Designing a minibinder against holo-[acyl-carrier-protein] synthase

A site built mostly from β-strands poses an awkward chemical problem. Nonpolar side chains lie among hydroxyls, charges and backbone groups, and a binder must cover the former while making up for any water it strips from the latter. The target here, holo-[acyl-carrier-protein] synthase from Planctomycetia, presented such a site.

Target sequence: MEIIGMGSEIIECLRIRRMIERHGEFFLLRVYTMDEIEDCQQRRQSTELFAARWAAKEAVYRSIGTPWRRGLAWTDVEIRYSSEGEPHVQLRGMAKELSERRGVQTIRLTTAFCRAYATATSLALGGGAKPSIPPSETD

The starting design was a 64-residue minibinder with two helices: MPGFTKKDEKIPKKFKDFAIESVKKVKKVSEKDLEKLLKELKKAQNILVKALRKNAEEREREAQ

Predicted starting complex, target first:
Amino acid sequence: MEIIGMGSEIIECLRIRRMIERHGEFFLLRVYTMDEIEDCQQRRQSTELFAARWAAKEAVYRSIGTPWRRGLAWTDVEIRYSSEGEPHVQLRGMAKELSERRGVQTIRLTTAFCRAYATATSLALGGGAKPSIPPSETD
Amino acid sequence: MPGFTKKDEKIPKKFKDFAIESVKKVKKVSEKDLEKLLKELKKAQNILVKALRKNAEEREREAQ
Repeated sequence: MEIIGMGSEIIECLRIRRMIERHGEFFLLRVYTMDEIEDCQQRRQSTELFAARWAAKEAVYRSIGTPWRRGLAWTDVEIRYSSEGEPHVQLRGMAKELSERRGVQTIRLTTAFCRAYATATSLALGGGAKPSIPPSETD
Repeated sequence: MPGFTKKDEKIPKKFKDFAIESVKKVKKVSEKDLEKLLKELKKAQNILVKALRKNAEEREREAQ
């Protein structure tokens, strides 16, 4: 398999806390799916987990070749954690379409956080025979 | 990244440079090599957040 793209992001948890304090559910519903909100809010380190997911969504978008453009929603990228704590990425909507056009077959994600910071790194992977862009799918 | 001091800016930059160079070395990857790369990236990320937290705590202590 080939690495088609990579993204890496770091954010201060305080910035996420301030967005939540200032905008509440309006901020949360714009950025996170309901499942993500429920998972974060049931945990002691909710702010850190929201920040990690924010960094992860940014890293994922960078790894598929588009940090932001019109028609992309934050909720088109959903971060789920396994029982062992492994992050998994589910793409929907325009994010899914763009990833498929790039030849992305899977996304691997690593996250880390502490009280003050969260970071994420995303690798977009494909099984194409040629580097970066399959000729029939993504021009 | 907003909010970082000069010391804090060097640490995230060093990690980003490491991640970019690691990916450049591995254009085509086996599943074993991918798992090894992800473990190295995770380890580097943990070092990154520990260093940033420690520097932030030191700044708070010195300001008090």

All structures and binding effects described here were predicted by computation, not measured in a laboratory. Each variant was made from, and compared with, the best design up to that point, called the current lead.

1. V29S was predicted to bind better and became the current lead. In the binder's connecting loop, Val29 had rested against target Met1 and shared a backbone hydrogen bond with it. Serine kept that bond and added its own to the Met1 backbone, which suggests that a small hydroxyl suited this spot. Elsewhere, binder Glu9 gained contacts with target Ile10, Ile11 and Arg15, while binder Val23 left target Met6.

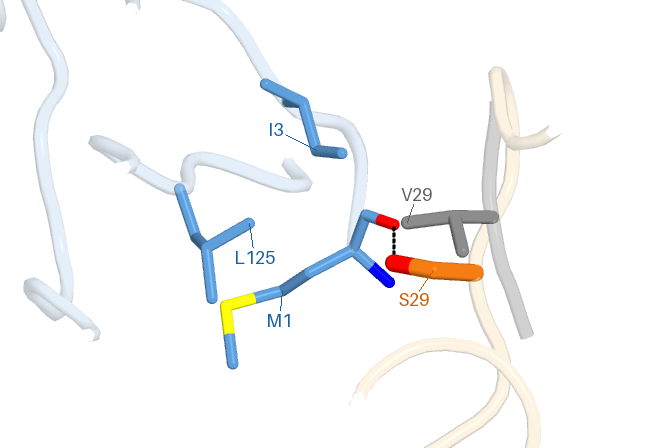
V29S, with the old side chain in gray, the new one in orange, and target Met1, Ile3 and Leu125 in blue. Only one of the repeated predictions is pictured each time, with dashes for its possible hydrogen bonds; the text counts only contacts that most of the models share.

2. R53Q+A56K, in helix 2, was predicted to bind more tightly, and both mutations were kept. Gln53 retained arginine's contact with target Cys114, reached Ala116 and hydrogen-bonded to the backbone of Arg115 and Ala116. Where alanine had no steady partner, Lys56 formed a salt bridge with target Glu12 and lay against Tyr117. Binder Glu57 also paired with target Arg115. Either mutation could have supplied the gain.

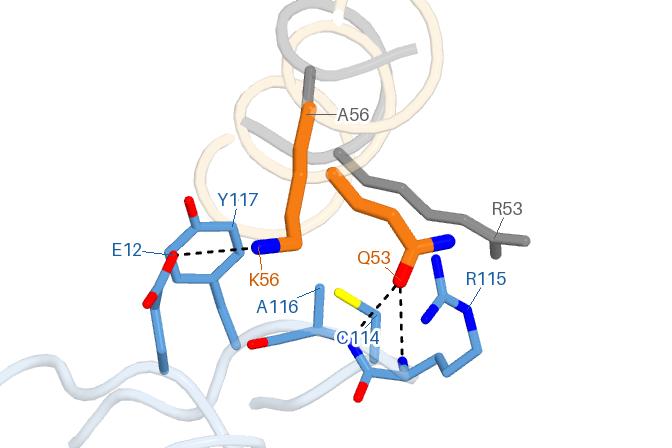
R53Q+A56K beside target Glu12 and Cys114 through Tyr117.

3. E9R left predicted binding about the same and was not kept. In helix 1, glutamate had paired with target Arg15 but sat near the like-charged Glu12. Arginine paired instead with target Glu9 and Glu58 but approached Arg62, so one mix of attraction and repulsion seemingly replaced another. The bridge from binder Glu57 to target Arg115 also disappeared.

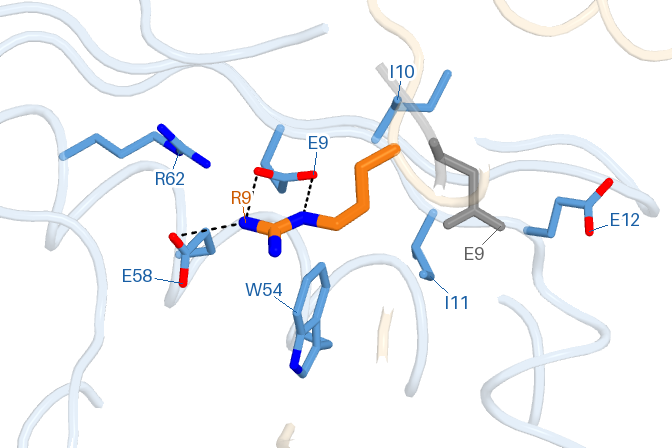
E9R among target Glu9, Ile10, Glu12, Trp54, Glu58 and Arg62.

4. K16L was superior by the score and entered the current lead. Lys16 in helix 1 had no steady target contact, and leucine only grazed target Met6 and Ser8. Removing a charge near a partly nonpolar surface may have helped, but the contacts did not really explain the gain.

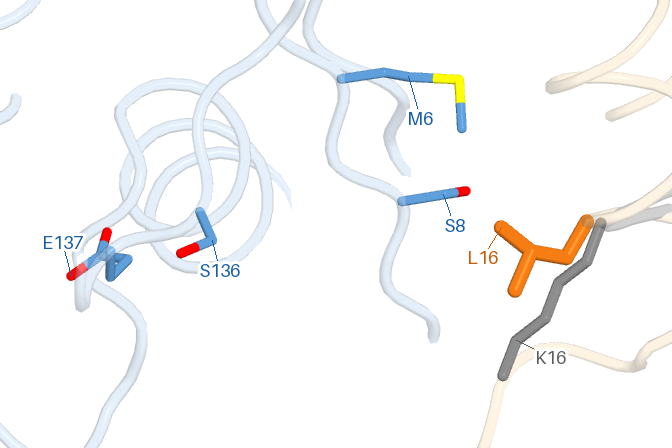
K16L with target Met6, Ser8, Ser136 and Glu137.

5. With I20T+K32E, predicted binding hardly changed, and the current lead stood. Threonine in helix 1 brushed target Met6 as isoleucine had, while position 32 in helix 2 found no lasting partner with either charge. Both positions appeared peripheral.

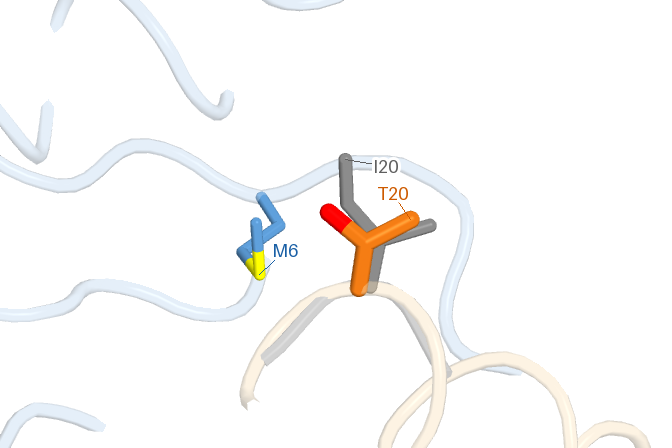
I20T near target Met6.

6. M1D+K27I was predicted to bind far worse and was discarded. Binder Met1 had lain against target Trp74 and hydrogen-bonded through its backbone to Trp68, while binder Lys27, in the connecting loop, only skimmed target Glu2. The variant could not be placed reliably on the target, leaving no new contacts from which to assign a cause.

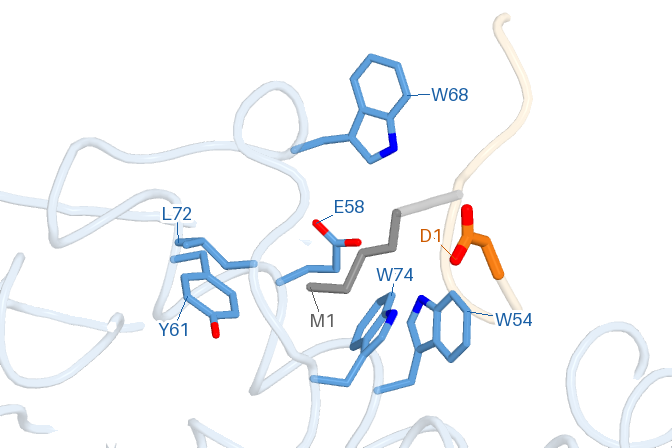
M1D laid onto the earlier design's pose, near target Trp54, Glu58, Trp68 and Trp74.

7. A44G+K50E came out about level by the score and was not retained. In helix 2, neither alanine nor glycine at 44 engaged the target, and position 50 stayed at the fringe of target Cys114. Such slight involvement probably explained the tolerance of even a charge reversal.

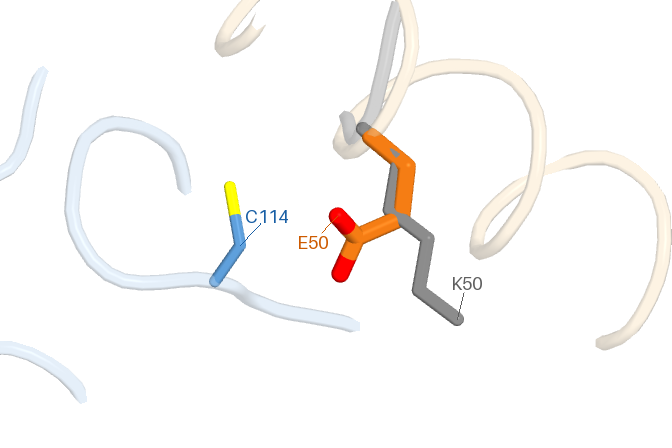
K50E beside target Cys114.

8. K10Y+V23M was predicted to bind far more weakly and was dropped. In helix 1, Val23 had nestled against target Ile3 and Lys10 had grazed target Ile10, but neither replacement held a steady contact. Binder Gln45 also lost target Ala120. Methionine may have fitted poorly where compact valine sat, although the tyrosine could have contributed too.

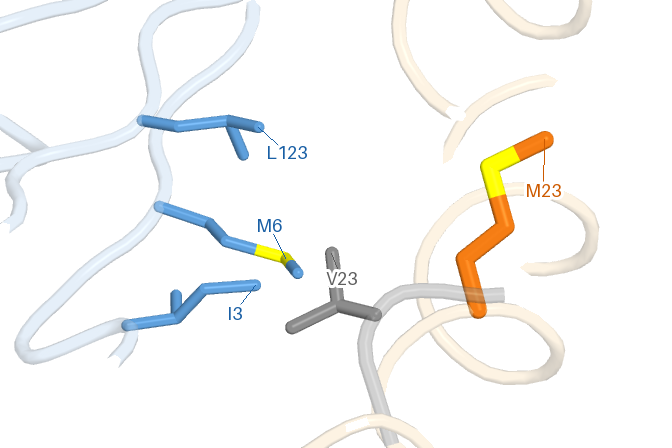
V23M with target Ile3, Met6 and Leu123.

9. L37Y+E57S, in helix 2, was far inferior by the score and was set aside. Tyr37 still touched target Leu123, but neighboring binder Leu34 lost target Leu125, and Ser57 gave up the salt bridge to target Arg115. That bridge had vanished without net cost in variant 3, so crowding by the aromatic ring was the likelier, though unproven, cause.

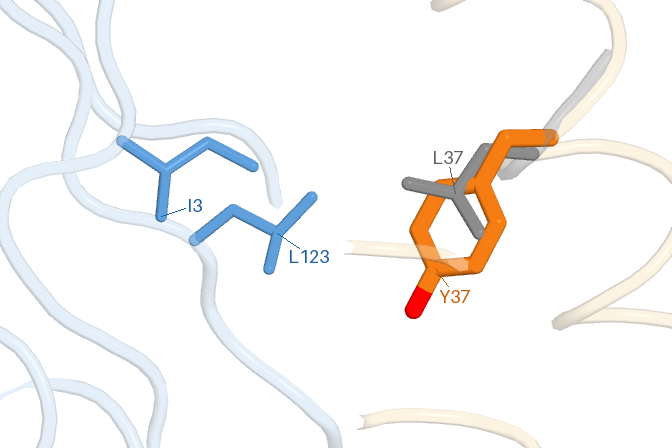
L37Y near target Ile3 and Leu123.

10. I20K+E35M was predicted to bind about as well as the current lead, which remained in place. Binder position 20 again just brushed target Met6. Met35 in helix 2 traded a salt bridge with target Arg108 for a glancing contact, suggesting that this ion pair contributed little, as is common when water competes for the charges.

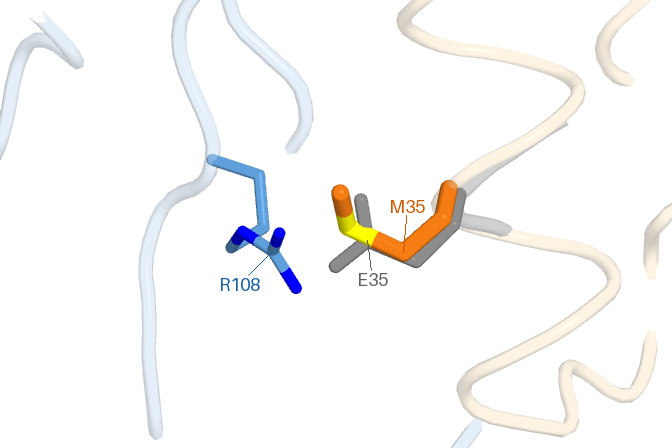
E35M beside target Arg108.

11. S29M+E35Y was predicted to bind far worse and was rejected. Binder Ser29 touched target Met1 only lightly in the current lead; methionine made a backbone hydrogen bond there and reached Ile3. However, binder Tyr35 lost target Arg108, and the binder shifted on the target. Since variant 10 had tolerated losing that salt bridge, added bulk at either position was a more plausible explanation.

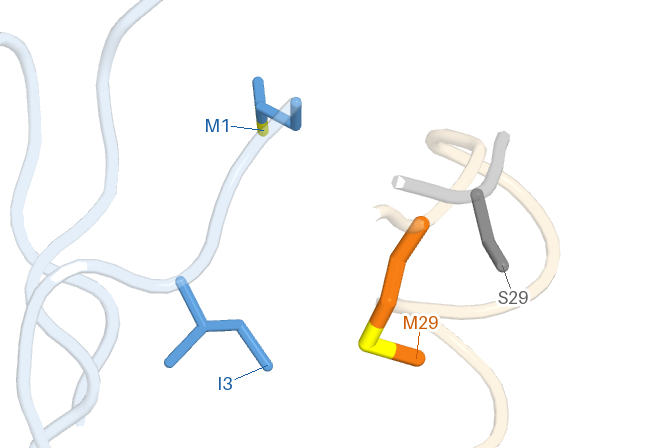
S29M with target Met1 and Ile3.

12. P2R+L52P was predicted to bind more weakly and was not kept. Binder Pro2 had grazed target Trp68, whereas arginine came near the like-charged Arg62. Pro52 lost leucine's contact with target Tyr117, and adjacent binder Gln53 lost its hydrogen bonds to the target backbone. Proline lacks the amide hydrogen that a helix needs and may have distorted helix 2, though repulsion could also have mattered.

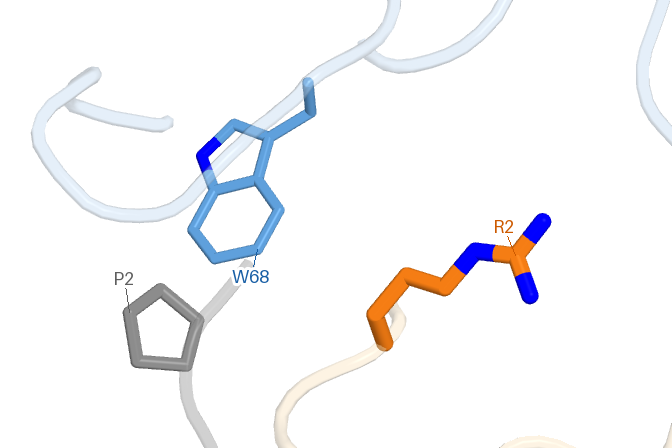
P2R near target Trp68, with the old binder laid onto the new pose.

13. P12I+S22K, in helix 1, was predicted to bind better and became the current lead. Unlike proline, Ile12 settled against target Ile10, and binder Phe4 gained contacts with target Ile10 and Tyr117. Binder Glu9 also moved away from target Glu12. Position 22 had no steady contact before or after, so nonpolar burial around Ile12 offered a reasonable explanation, although neither mutation was tested alone.

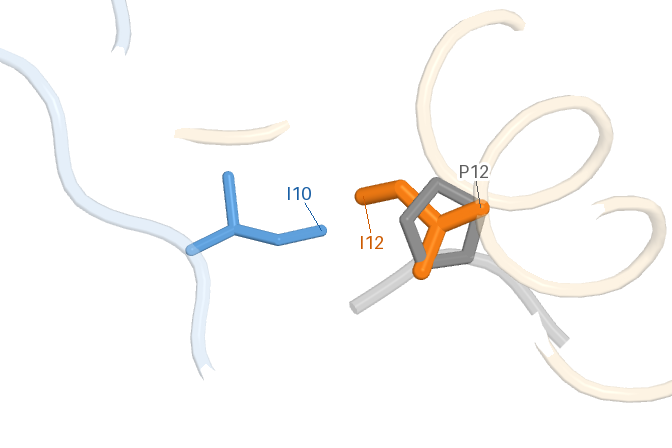
P12I beside target Ile10.

14. V23W+S29F was far inferior by the score and was discarded. Binder Trp23 touched target Ile3 and Met6, as valine had. Phe29 spread over target Met1, Glu2 and Ile3 but lost the hydrogen bonds that serine made to Met1 in the current lead, and binder Ile12 left target Ile10. The large rings may have disturbed the seating of helix 1.

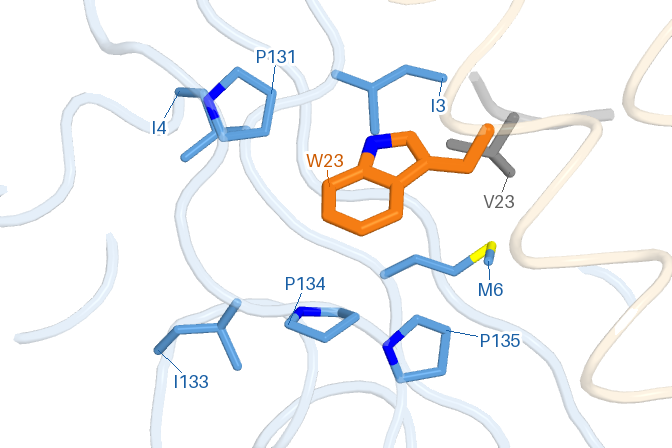
V23W with target Ile3, Ile4, Met6 and nearby residues including Ile133.

15. E35D made no appreciable difference to predicted binding and was not adopted. Binder Glu35 now barely reached target Arg108, whereas aspartate formed a salt bridge with it, and binder Leu34 lost its contact with that arginine. Once again, an ion pair at position 35 seemed to offer little net benefit.

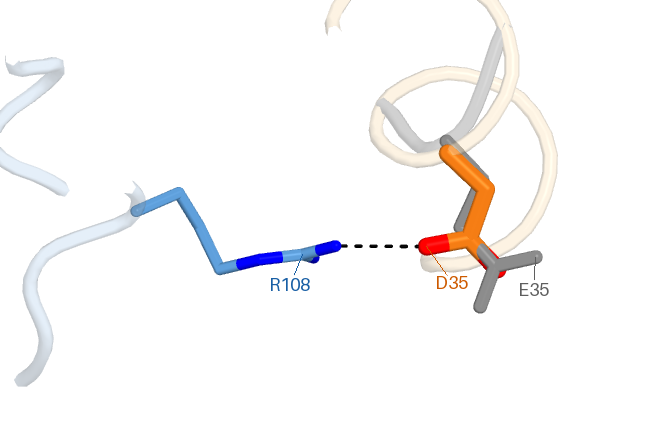
E35D beside target Arg108.

16. E35D+L38V was about equal by the score, leaving the current lead unchanged. Asp35 again paired with target Arg108, while the shorter Val38 in helix 2 kept leucine's contact with Arg108 but lost target Thr110. Comparison with variant 15 suggested that valine was tolerated, perhaps helped by new contacts such as binder Leu41 against target Leu123.

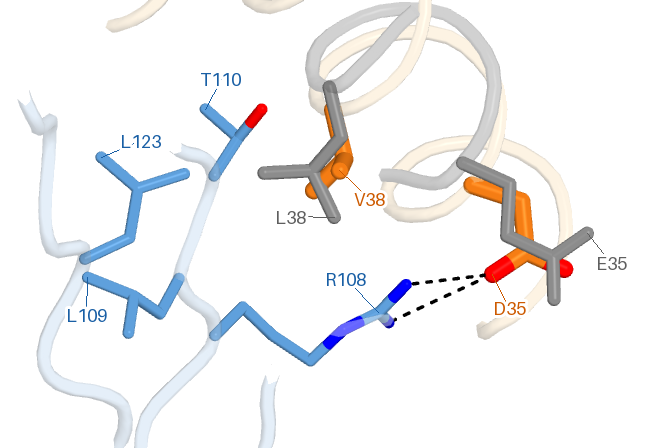
E35D+L38V with target Arg108, Leu109, Thr110 and Leu123.

The best design overall was variant 13, carrying V29S+R53Q+A56K+K16L+P12I+S22K. It was predicted to bind far better than the start, with a confidently modelled interface.

Final sequence: MPGFTKKDEKIIKKFLDFAIEKVKKVKKSSEKDLEKLLKELKKAQNILVKALQKNKEEREREAQ

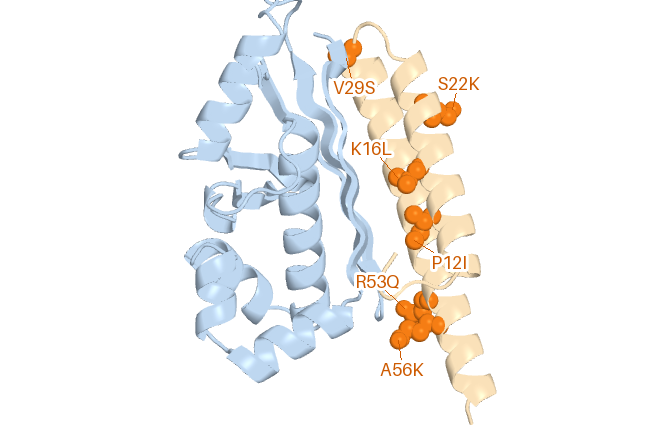
The final complex, with the target in pale blue, the binder in pale orange, and side chains that differ from the start as orange spheres.

The predictions favored a largely aliphatic face against the target's strands. Binder Ala19, Val23 and Val26 covered target Ile3 and Met6, while binder Leu34, Leu37 and Leu38 covered target Arg108, Thr110 and Leu123. Binder Phe4, Ile12, Leu48, Val49 and Leu52 supplied nonpolar contact around target Ile10 and Tyr117. Leucine was also preferred to lysine at binder position 16, for unclear reasons.

The favored polar groups mostly addressed the target's backbone: binder Ser29 at target Met1, Lys42 at Thr111, Gln45 at Thr110 and Thr121, and Gln53 at Arg115 and Ala116. Binder Lys56 added a positive charge opposite target Glu12. Several of these interface positions, including 42 and 45, were never varied, so their roles rested on modelled contacts alone.

The predictions disfavored variants with bulkier residues at binder positions 23, 29 or 37, proline at 52, or the pair M1D+K27I, although each warning came from a double mutation. Rearranging charges at binder positions 9, 20, 32, 35 and 50 brought no predicted gain.